# Sequential mutation of a minibinder against a Microviridae nonstructural protein

The target was a nonstructural protein from Microviridae sp.; the sequence shown may be one domain of it.

Target sequence: MKLRIYTVYDSKAEAFLPPFNAGNDALAVRSCADCLKEDTHPFARHPDDYTLFKLGEWDDTTAVYELVTPPRNLGIIGSFGDPVDSIHRIVPMKGAA

Starting binder, a 65-residue minibinder: QLFTPPEREQAIDALEVVVRMMRMARREGRDVTVEEMVAEQREDGGVPPEREDAYVRAVKEVLNQ

Here is the predicted structure of the unmutated complex.
């Protein structure tokens, strides 16, 4: 199975946190956004200091990494707590179609 | 016409990623299309292949507003 690999840049420490796995970008974003719900979590306490990056993939049968260069910026984690309002206004389901 | 109720949670998650990525790309002056960004999320597993056109339409609607 291939897992996607992510990390978080801490702009105050000027360093990346230990990497973590998620099933895809949307799940990685949701995991970080869930941390914003915990008032004591560093992401919630300092919402502008942390940036999510995608590093690549890791195959759990071979232990081989396939990295993207450069790391792909997925956005400042504090912004994940403010959903894009325009998306929620799109009428998705009970329309004429 | 875009998304049924069972689809909404996955769609919102993936659309938020694509819209944020498009806005970052535009701010950085990168020339990337909505179609390219949605296709990347399809390959990533966040956008179902059979619904790709609906995601493109939704992203364009959000960005044009």
């Amino acid at each position: 199975m291939k897992l996607r690999i992510y990390t978080v840049y801490d702009s105050k420490a000027e360093a990346f946190l230990p990497p973590f796995n998620a099933g895809n970008d949307a799940l990685a974003v949701r995991s970080c956004a869930d941390c914003l719900k915990e008032d004591t979590h560093p992401f919630a306490r300092h919402p502008d200091d942390y940036t999510l990056f995608k590093l690549g993939e890791w195959d759990d049968t071979t232990a081989v990494y396939e990295l993207v260069t450069p790391p792909r910026n997925l956005g400042i984690i504090g912004s994940f707590g403010d959903p894009v309002d325009s998306i929620h206004r799109i009428v998705p389901m009970k329309g004429a179609a | 016409q875009l998304f049924t109720p069972p689809e909404r949670e996955q769609a919102i998650d993936a659309l938020e990623v694509v819209v944020r990525m498009m806005r970052m790309a535009r701010r950085e002056g990168r020339d990337v299309t909505v179609e390219e960004m949605v296709a990347e999320q399809r390959e990533d597993g966040g956008v179902p292949p059979e619904r790709e056109d609906a995601y493109v339409r939704a992203v364009k609607e959000v960005l044009n507003q």

The structures came from a structure prediction model and each reported effect from its score for the interface, so everything here is computed and nothing was measured.

## 1. Positions 20 and 54

The first step placed histidine in place of Arg20, in helix 1 of the binder, and phenylalanine in place of Ala54, in helix 3. In comparison to the starting design, the binder carrying both mutations showed a predicted gain in affinity for the target, and it became the running best.

Arg20 had hydrogen-bonded to the backbone of the target's Ser79 and Asp82 while packing against Phe80. His20 kept the Phe80 contact and hydrogen-bonded instead to the backbone of the target's Leu74. Ala54 had made no steady contact, whereas Phe54 packed against the target's Ile90, Val91 and Pro92. The new nonpolar contact probably helped, but the two mutations were not tested apart.

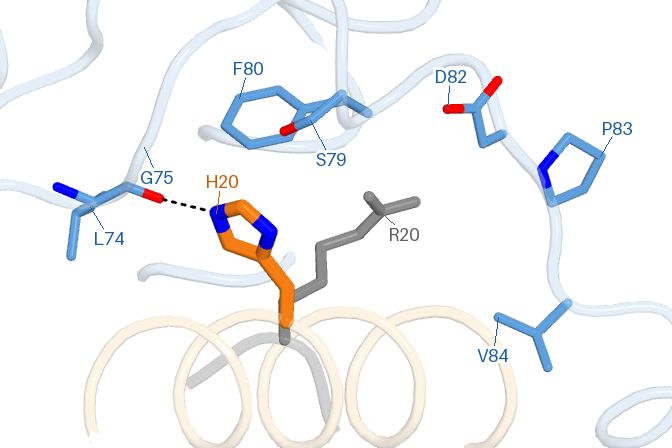
Histidine in place of Arg20, with the old side chain in gray, the new one in orange and the target's residues, including Leu74, Ser79, Phe80 and Asp82, in blue. Dashes in these pictures mark polar contacts in a single prediction; only those that persist from model to model count as bonds in the text.

## 2. Position 17

This step made one mutation, phenylalanine in place of Val17 in helix 1 of the binder. Following this mutation, the binder was predicted to bind the target more tightly, and Phe17 was carried forward.

Val17 had packed against the target's Ala26 and Val29. Phe17 held both contacts and added Asp25. Elsewhere, the binder's Gln41 lost a hydrogen bond to Asp25, and its Asp44 no longer packed there. Because the mutation stood alone, the predicted gain belongs to it; the likely reason is that a larger nonpolar side chain covered more of this patch.

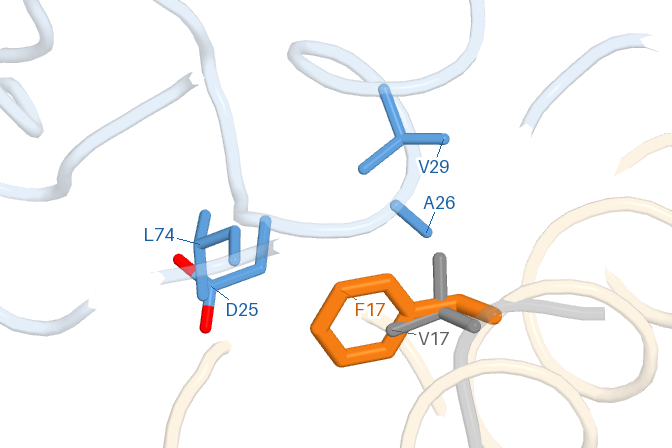
Phenylalanine in place of Val17, drawn with the target's Asp25, Ala26, Val29 and Leu74.

## 3. Positions 1, 2 and 40

Three mutations came together: asparagine in place of Gln1, lysine in place of Leu2, and tryptophan in place of Glu40. Model output for this trio indicated essentially unaltered binding to the target, and the running best stayed as it was.

In the N-terminal loop, Gln1 had only grazed the target's Pro92, and Asn1 made no steady contact. Lys2 still packed against the target's Lys94, as Leu2 had. In helix 2, Glu40 had formed a salt bridge with the target's Arg72, and Trp40 formed no steady contact at all. That salt bridge may therefore contribute little, although a small cost could have been offset by the other mutations.

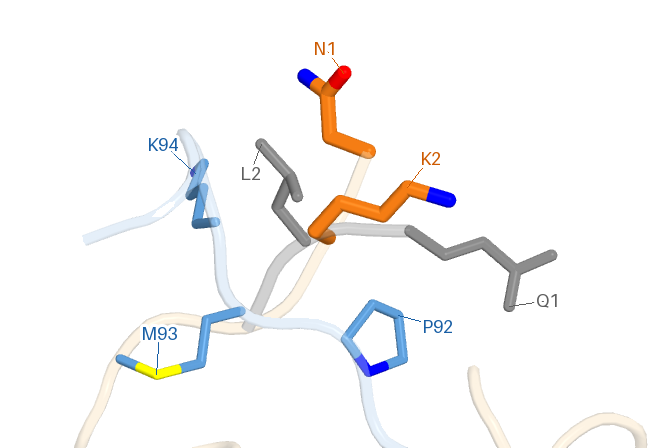
Lysine in place of Leu2 and asparagine in place of Gln1, drawn with the target's Pro92, Met93 and Lys94.

## 4. Positions 21, 46 and 62

Consider glutamate in place of Met21, glutamine in place of Gly46, and alanine in place of Val62. Relative to the running best, the predicted affinity of this binder for the target was lowered, and none of the three was kept.

Glu21, in helix 1, still packed against the target's Leu74, but it set a negative charge beside a nonpolar residue, a plausible source of some of the loss. Gln46, in the loop after helix 2, gained a hydrogen bond to the target's Asn24. In helix 3, Val62 had touched Val84, Ser86, Ile87 and Ile90 lightly; Ala62 packed against Ile87 alone. The binder's Asp44 also lost its salt bridge with the target's Lys54. The separate contributions remain unknown.

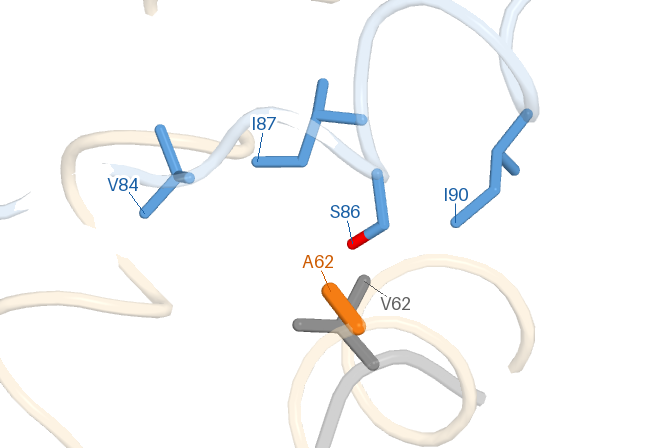
Alanine in place of Val62, drawn with the target's Val84, Ser86, Ile87 and Ile90.

## 5. Positions 3, 17 and 20

This step combined valine in place of Phe3, tyrosine in place of Phe17, and a return to arginine in place of His20. In comparison to the running best, the binder carrying them showed a large predicted loss of affinity for the target, and it was set aside.

Phe3, in the N-terminal loop, had packed against the target's Val91 and Pro92. Val3 lost that packing but kept the backbone hydrogen bonds with Pro92 and Lys94. Tyr17 retained the contacts of Phe17 and added a hydrogen bond to the target's Asp25. Arg20 hydrogen-bonded to the backbone of Phe80 and Asp82 and still packed against Phe80. The smaller side chain at position 3 may explain part of the result, but the contacts do not account for its size.

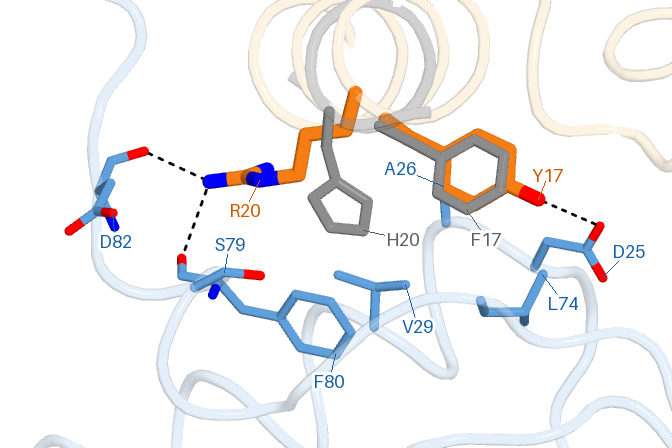
Tyrosine in place of Phe17 and arginine in place of His20, drawn with target residues including Asp25, Val29, Phe80 and Asp82.

## 6. Positions 20, 44 and 54

The mutations were phenylalanine in place of His20, tyrosine in place of Asp44, and glutamate in place of Phe54. Following these changes, the binder was predicted to bind the target much less tightly, and the running best was retained.

The model could not place this variant reliably, so its new contacts cannot be read. What was at stake is clearer. His20 had bonded to the backbone of the target's Leu74, Asp44 in helix 2 had formed salt bridges with the target's Arg4 and Lys54, and Phe54 had packed against Ile90 and Val91. Removing a negative charge that faced two positive ones probably hurt, though no single mutation was isolated.

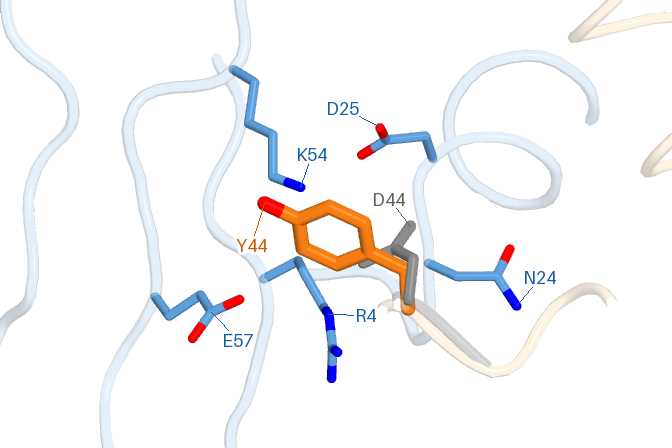
Tyrosine in place of Asp44, laid onto the earlier design's pose, with the target's Arg4, Asn24, Asp25, Lys54 and Glu57.

## 7. Positions 4, 40 and 62

Here aspartate replaced Thr4, aspartate replaced Glu40, and isoleucine replaced Val62. Model output for this trio indicated improved binding to the target, and all three mutations entered the running best.

In the N-terminal loop, Thr4 had made only slight contact with the target's Lys94; Asp4 formed a salt bridge with it. Asp40 kept the salt bridge with the target's Arg72, though it also lay close to the like-charged Asp25. Ile62 packed against the target's Val84, Ile87 and Ile90, more firmly than Val62 had. The added charge pairing and nonpolar contact both fit the predicted gain, but their shares cannot be separated. The binder's Glu9 lost its salt bridge with the target's Arg30 in the process.

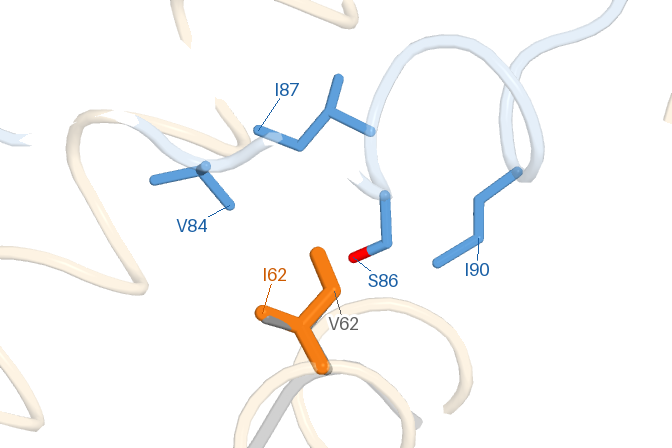
Isoleucine in place of Val62, drawn with the target's Val84, Ser86, Ile87 and Ile90.

## 8. Positions 5, 21 and 62

Consider tyrosine in place of Pro5, isoleucine in place of Met21, and glutamine in place of Ile62. Relative to the running best, the predicted affinity of this binder for the target was greatly lowered, and the three were dropped.

Pro5, at the start of helix 1, had packed against the target's Met93, a contact that Tyr5 nearly lost. Ile21 still packed against the target's Leu74. Gln62 hydrogen-bonded to the target's Ser86 and held Ile87, but gave up Val84 and Ile90. A polar side chain was probably a poor match for that nonpolar surface. The binder's Asp4 also lost its salt bridge with Lys94, so the damage was not confined to one place.

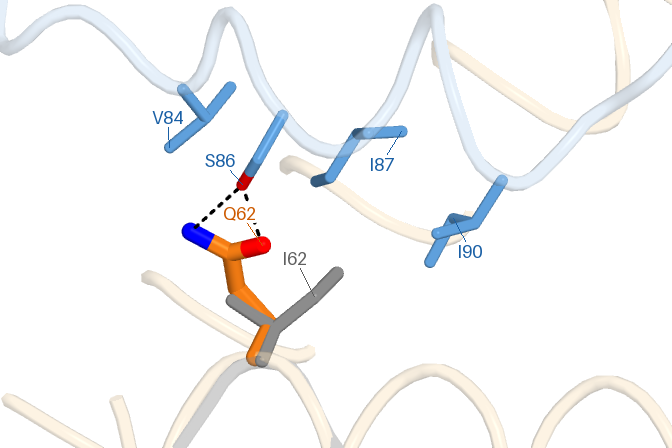
Glutamine in place of Ile62, drawn with the target's Val84, Ser86, Ile87 and Ile90.

## 9. Positions 20 and 45

This step placed serine in place of His20 and leucine in place of Gly45, in the loop after helix 2. In comparison to the running best, the binder carrying both showed a large predicted loss of affinity for the target, and neither was kept.

The variant's position on the target was too uncertain for its contacts to be interpreted. His20 had packed against the target's Phe80 and bonded to the backbone of Leu74; serine is much smaller and could offer less to Phe80. Gly45 had made only slight contact with the target's Arg4 and Asn24. Which mutation did the harm was not resolved.

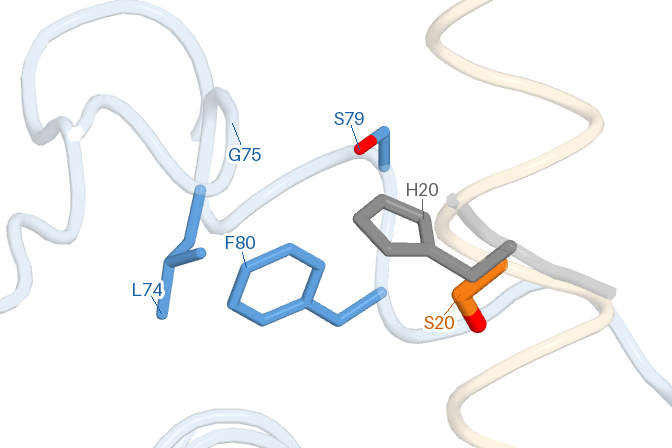
Serine in place of His20, drawn with the target's Leu74, Gly75, Ser79 and Phe80.

## 10. Positions 2 and 17

The pair was valine in place of Leu2 and isoleucine in place of Phe17. Following these mutations, the binder was predicted to bind the target less tightly, and the running best was unchanged.

Val2 still packed against the target's Lys94 but lost Pro92. Ile17 kept the target's Asp25, Ala26 and Val29 but lost Leu74. Both new side chains were smaller than the old, which probably reduced nonpolar contact. The binder's Glu9 regained its salt bridge with the target's Arg30, evidently without making up the predicted deficit.

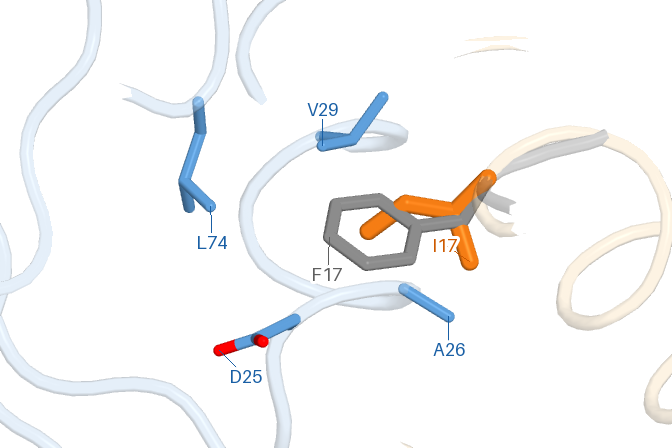
Isoleucine in place of Phe17, drawn with the target's Asp25, Ala26, Val29 and Leu74.

## 11. Positions 5, 23 and 46

Three mutations were combined: valine in place of Pro5, serine in place of Arg23, and tyrosine in place of Gly46. Model output for this trio indicated severely impaired binding to the target, and it was not carried forward.

No dependable placement on the target emerged. Beforehand, Pro5 had packed against the target's Met93, while Arg23 in helix 1 and Gly46 in the loop had made only marginal contact with Val84 and Asn24 respectively. Those modest contacts do not explain so large an effect.

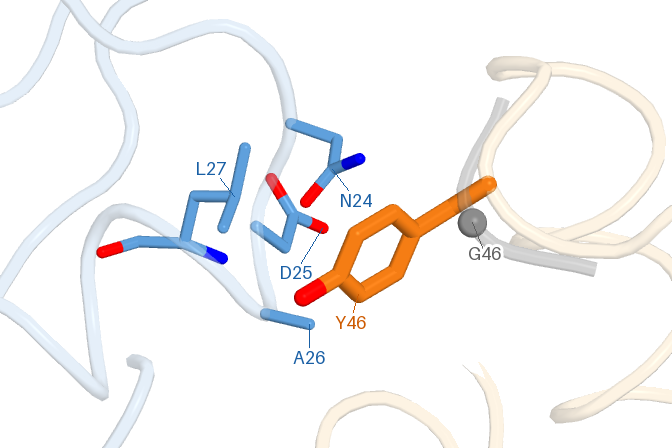
Tyrosine in place of Gly46, laid onto the earlier design's pose, with the target's Asn24, Asp25, Ala26 and Leu27.

## 12. Positions 15, 41 and 46

Consider glutamine in place of Leu15, arginine in place of Gln41, and alanine in place of Gly46. Relative to the running best, the predicted affinity of this binder for the target was greatly lowered, and all three were discarded.

Once more the modelled pose was unreliable. Leu15, in helix 1, had packed against the target's Ile87, where a polar glutamine would be expected to suit less well. Gln41, in helix 2, had hydrogen-bonded to the target's Asp25, and Gly46 had lightly met Asn24. The three effects cannot be told apart.

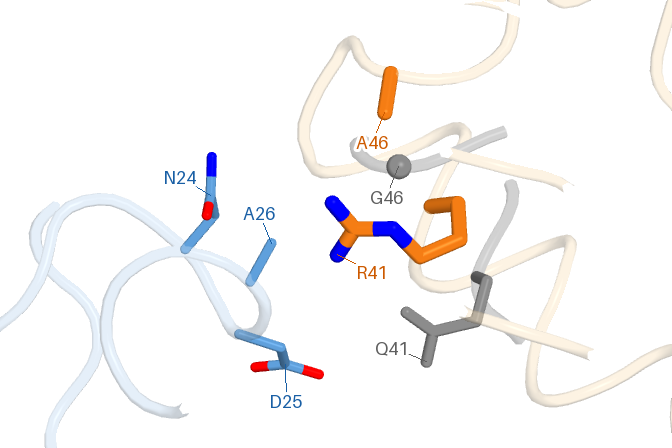
Arginine in place of Gln41 and alanine in place of Gly46, drawn with the target's Asn24, Asp25 and Ala26.

## 13. Position 14

A single mutation was made, valine in place of Ala14 in helix 1. In comparison to the running best, the binder carrying it showed practically no predicted change in affinity for the target, and Ala14 stayed.

Both side chains made only slight contact with the target's Ala26, which fits the flat result. Small shifts elsewhere went both ways: the binder's Ile12 gained packing against the target's His88, while Arg8 lost a hydrogen bond to that same residue.

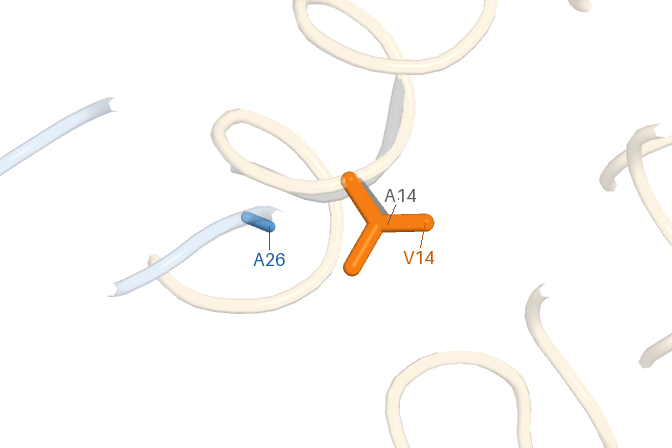
Valine in place of Ala14, drawn with the target's Ala26.

## 14. Positions 13, 14 and 42

Valine in place of Ala14 returned, now with leucine in place of Asp13 and isoleucine in place of Arg42. Following these mutations, the binder was predicted to bind the target more tightly, and all three joined the running best.

Asp13, in helix 1, had formed a salt bridge with the target's Arg30; Leu13 packed against that residue instead. Val14 again made slight contact with Ala26, and position 42, in helix 2, had no steady target contact before or after. Since Val14 alone had made no real difference on the same background, the predicted gain probably came from Leu13, Ile42 or the combination. The contacts point to Leu13 without proving it.

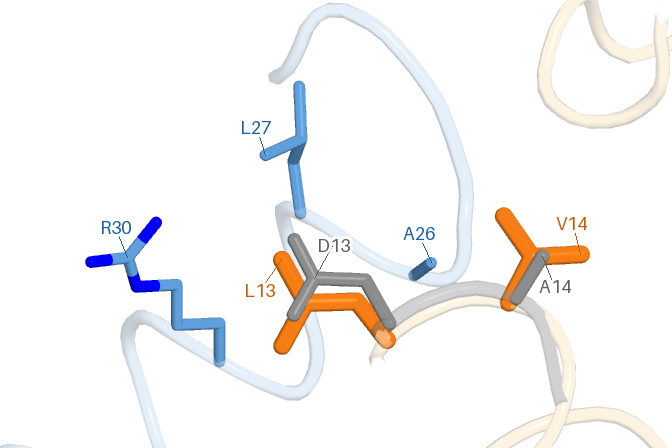
Leucine in place of Asp13 and valine in place of Ala14, drawn with the target's Ala26, Leu27 and Arg30.

## 15. Position 41

One mutation was tested, lysine in place of Gln41 in helix 2. Model output for it indicated strongly impaired binding to the target, and Gln41 was retained.

Gln41 had hydrogen-bonded to the target's Asp25, and Lys41 formed a salt bridge with the same residue. On charge alone that exchange looks favorable, so the listed contacts do not explain the result. The accompanying losses, of the binder's Phe17 from Leu74 and of its Asp44 packing against Asp25, seem modest beside the predicted drop.

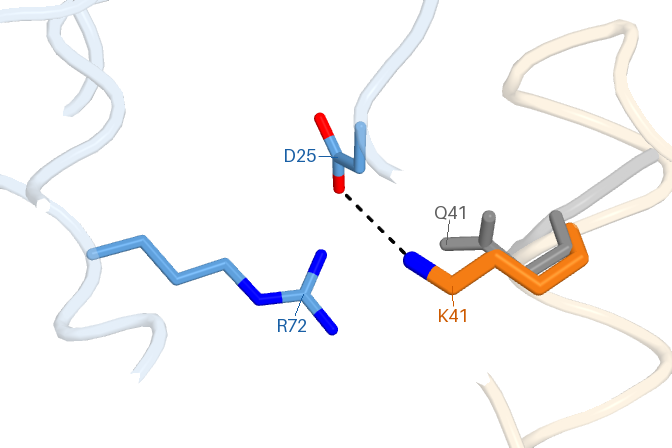
Lysine in place of Gln41, drawn with the target's Asp25 and Arg72.

## 16. Positions 15 and 23

Consider phenylalanine in place of Leu15 and glutamine in place of Arg23, both in helix 1. Relative to the running best, the predicted affinity of this binder for the target was lowered, and neither mutation was kept.

Phe15 held the target's Ile87 and added Val91, but the binder's Phe54 lost its own contact with Val91. The bulkier ring may simply have displaced a contact already in place. Gln23 gave up the slight contact that Arg23 had made with the target's Val84, and its share of the loss is unknown.

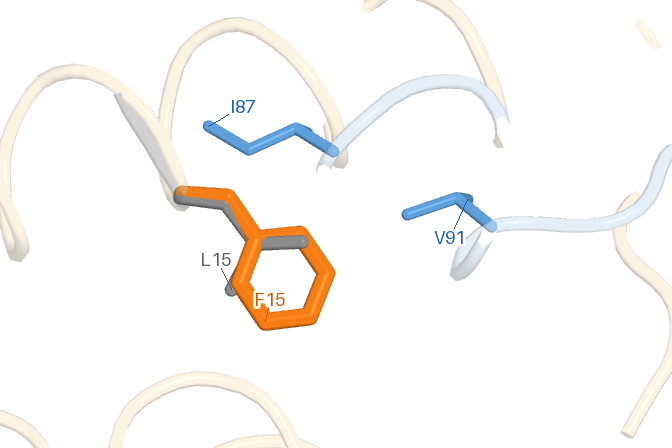
Phenylalanine in place of Leu15, drawn with the target's Ile87 and Val91.

## 17. Positions 20 and 54

This step paired arginine in place of His20 with tyrosine in place of Phe54. In comparison to the running best, the binder carrying both showed little or no predicted change in affinity for the target, and the running best stood.

Arg20 exchanged the bond to the backbone of the target's Leu74 for bonds to the backbone of Phe80 and Asp82, still packing against Phe80. Tyr54 lost the packing of Phe54 against Ile90 and Val91 but hydrogen-bonded to the backbone of Ile90. New polar contacts may have balanced the lost nonpolar ones.

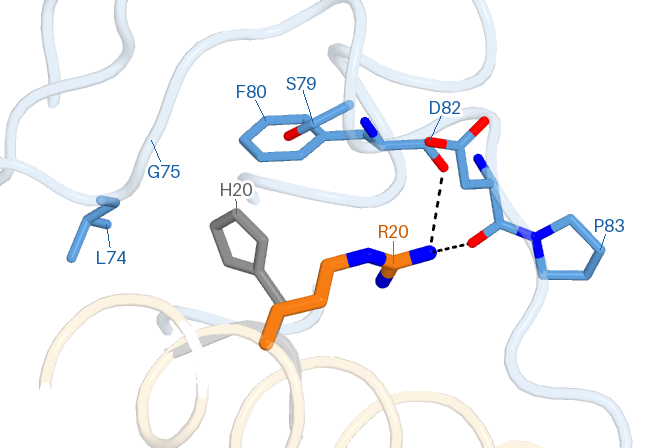
Arginine in place of His20, drawn with target residues including Leu74, Ser79, Phe80 and Asp82.

## 18. Positions 8, 16 and 44

Tyrosine was placed at three positions, replacing Arg8 and Glu16 in helix 1 and Asp44 in helix 2. Following these mutations, the binder was predicted to bind the target less tightly, and none was adopted.

Tyr8 kept much of the old contact with the target's His88, Val91 and Met93. Tyr16 gained packing against Gly81, Asp82 and Pro83 while holding Ile87. Tyr44 packed against the target's Lys2 and Arg4 but lost the salt bridges with Arg4 and Lys54. That lost charge pairing is the likeliest cause, though the three were tested only together.

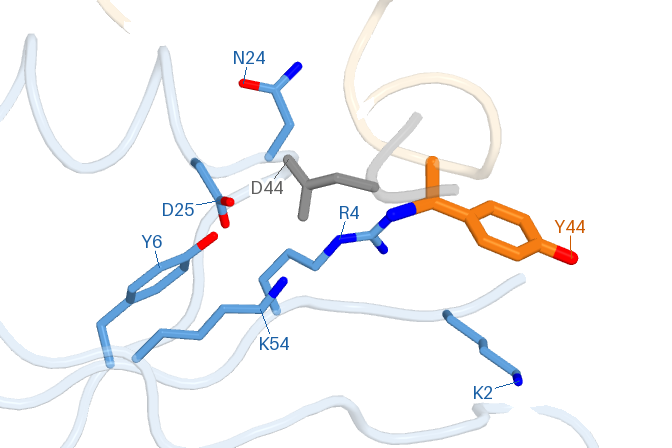
Tyrosine in place of Asp44, drawn with target residues including Lys2, Arg4, Asp25 and Lys54.

## The final design

The overall best was the binder reached in step 14, predicted to bind far better than the starting design. It carried Asp4, Leu13, Val14, Phe17, His20, Asp40, Ile42, Phe54 and Ile62.

Final binder: QLFDPPEREQAILVLEFVVHMMRMARREGRDVTVEEMVADQIEDGGVPPEREDFYVRAVKEILNQ

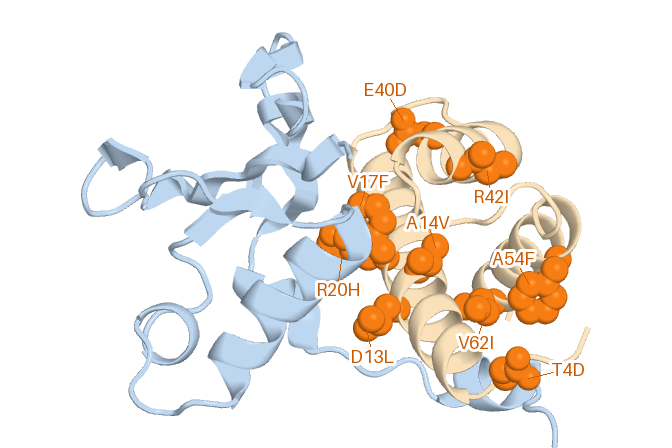
The whole final complex, with the target in pale blue, the binder in pale orange and the side chains that differ from the start as orange spheres.

## What this target wants from a binder

The predictions favor a broad nonpolar face on the binder. The firmest lesson concerns position 17, where phenylalanine alone improved on valine against the target's Ala26 and Val29; isoleucine and tyrosine appeared only in poorer groups. Position 62 favored isoleucine against Ile87 and Ile90, with alanine and glutamine both in groups that fared worse. Position 54 favored an aromatic side chain near Ile90 and Val91, and position 15 did best with leucine. Leucine at 13, against Arg30, is promising but was never isolated.

Charge is best matched to the target's positive residues. Asp44, near Arg4 and Lys54, seems worth keeping, since both groups that replaced it did worse, and Asp4 suits Lys94. The pairing of position 40 with Arg72 looked less important. At position 41 the predictions favor neutral glutamine: lysine alone was strongly unfavorable despite its salt bridge with Asp25.

Position 20 accepted histidine or arginine, each able to reach the target's backbone beside Phe80; serine and phenylalanine appeared only in failing groups. The loop glycines, 45 and 46, are also best left alone, as every group that altered them was predicted to bind worse, though neither was tested singly. The designs to avoid, on this evidence, are those that put polar side chains over Ile87 and Ile90, shrink the side chain at 17, or remove the negative charge at 44.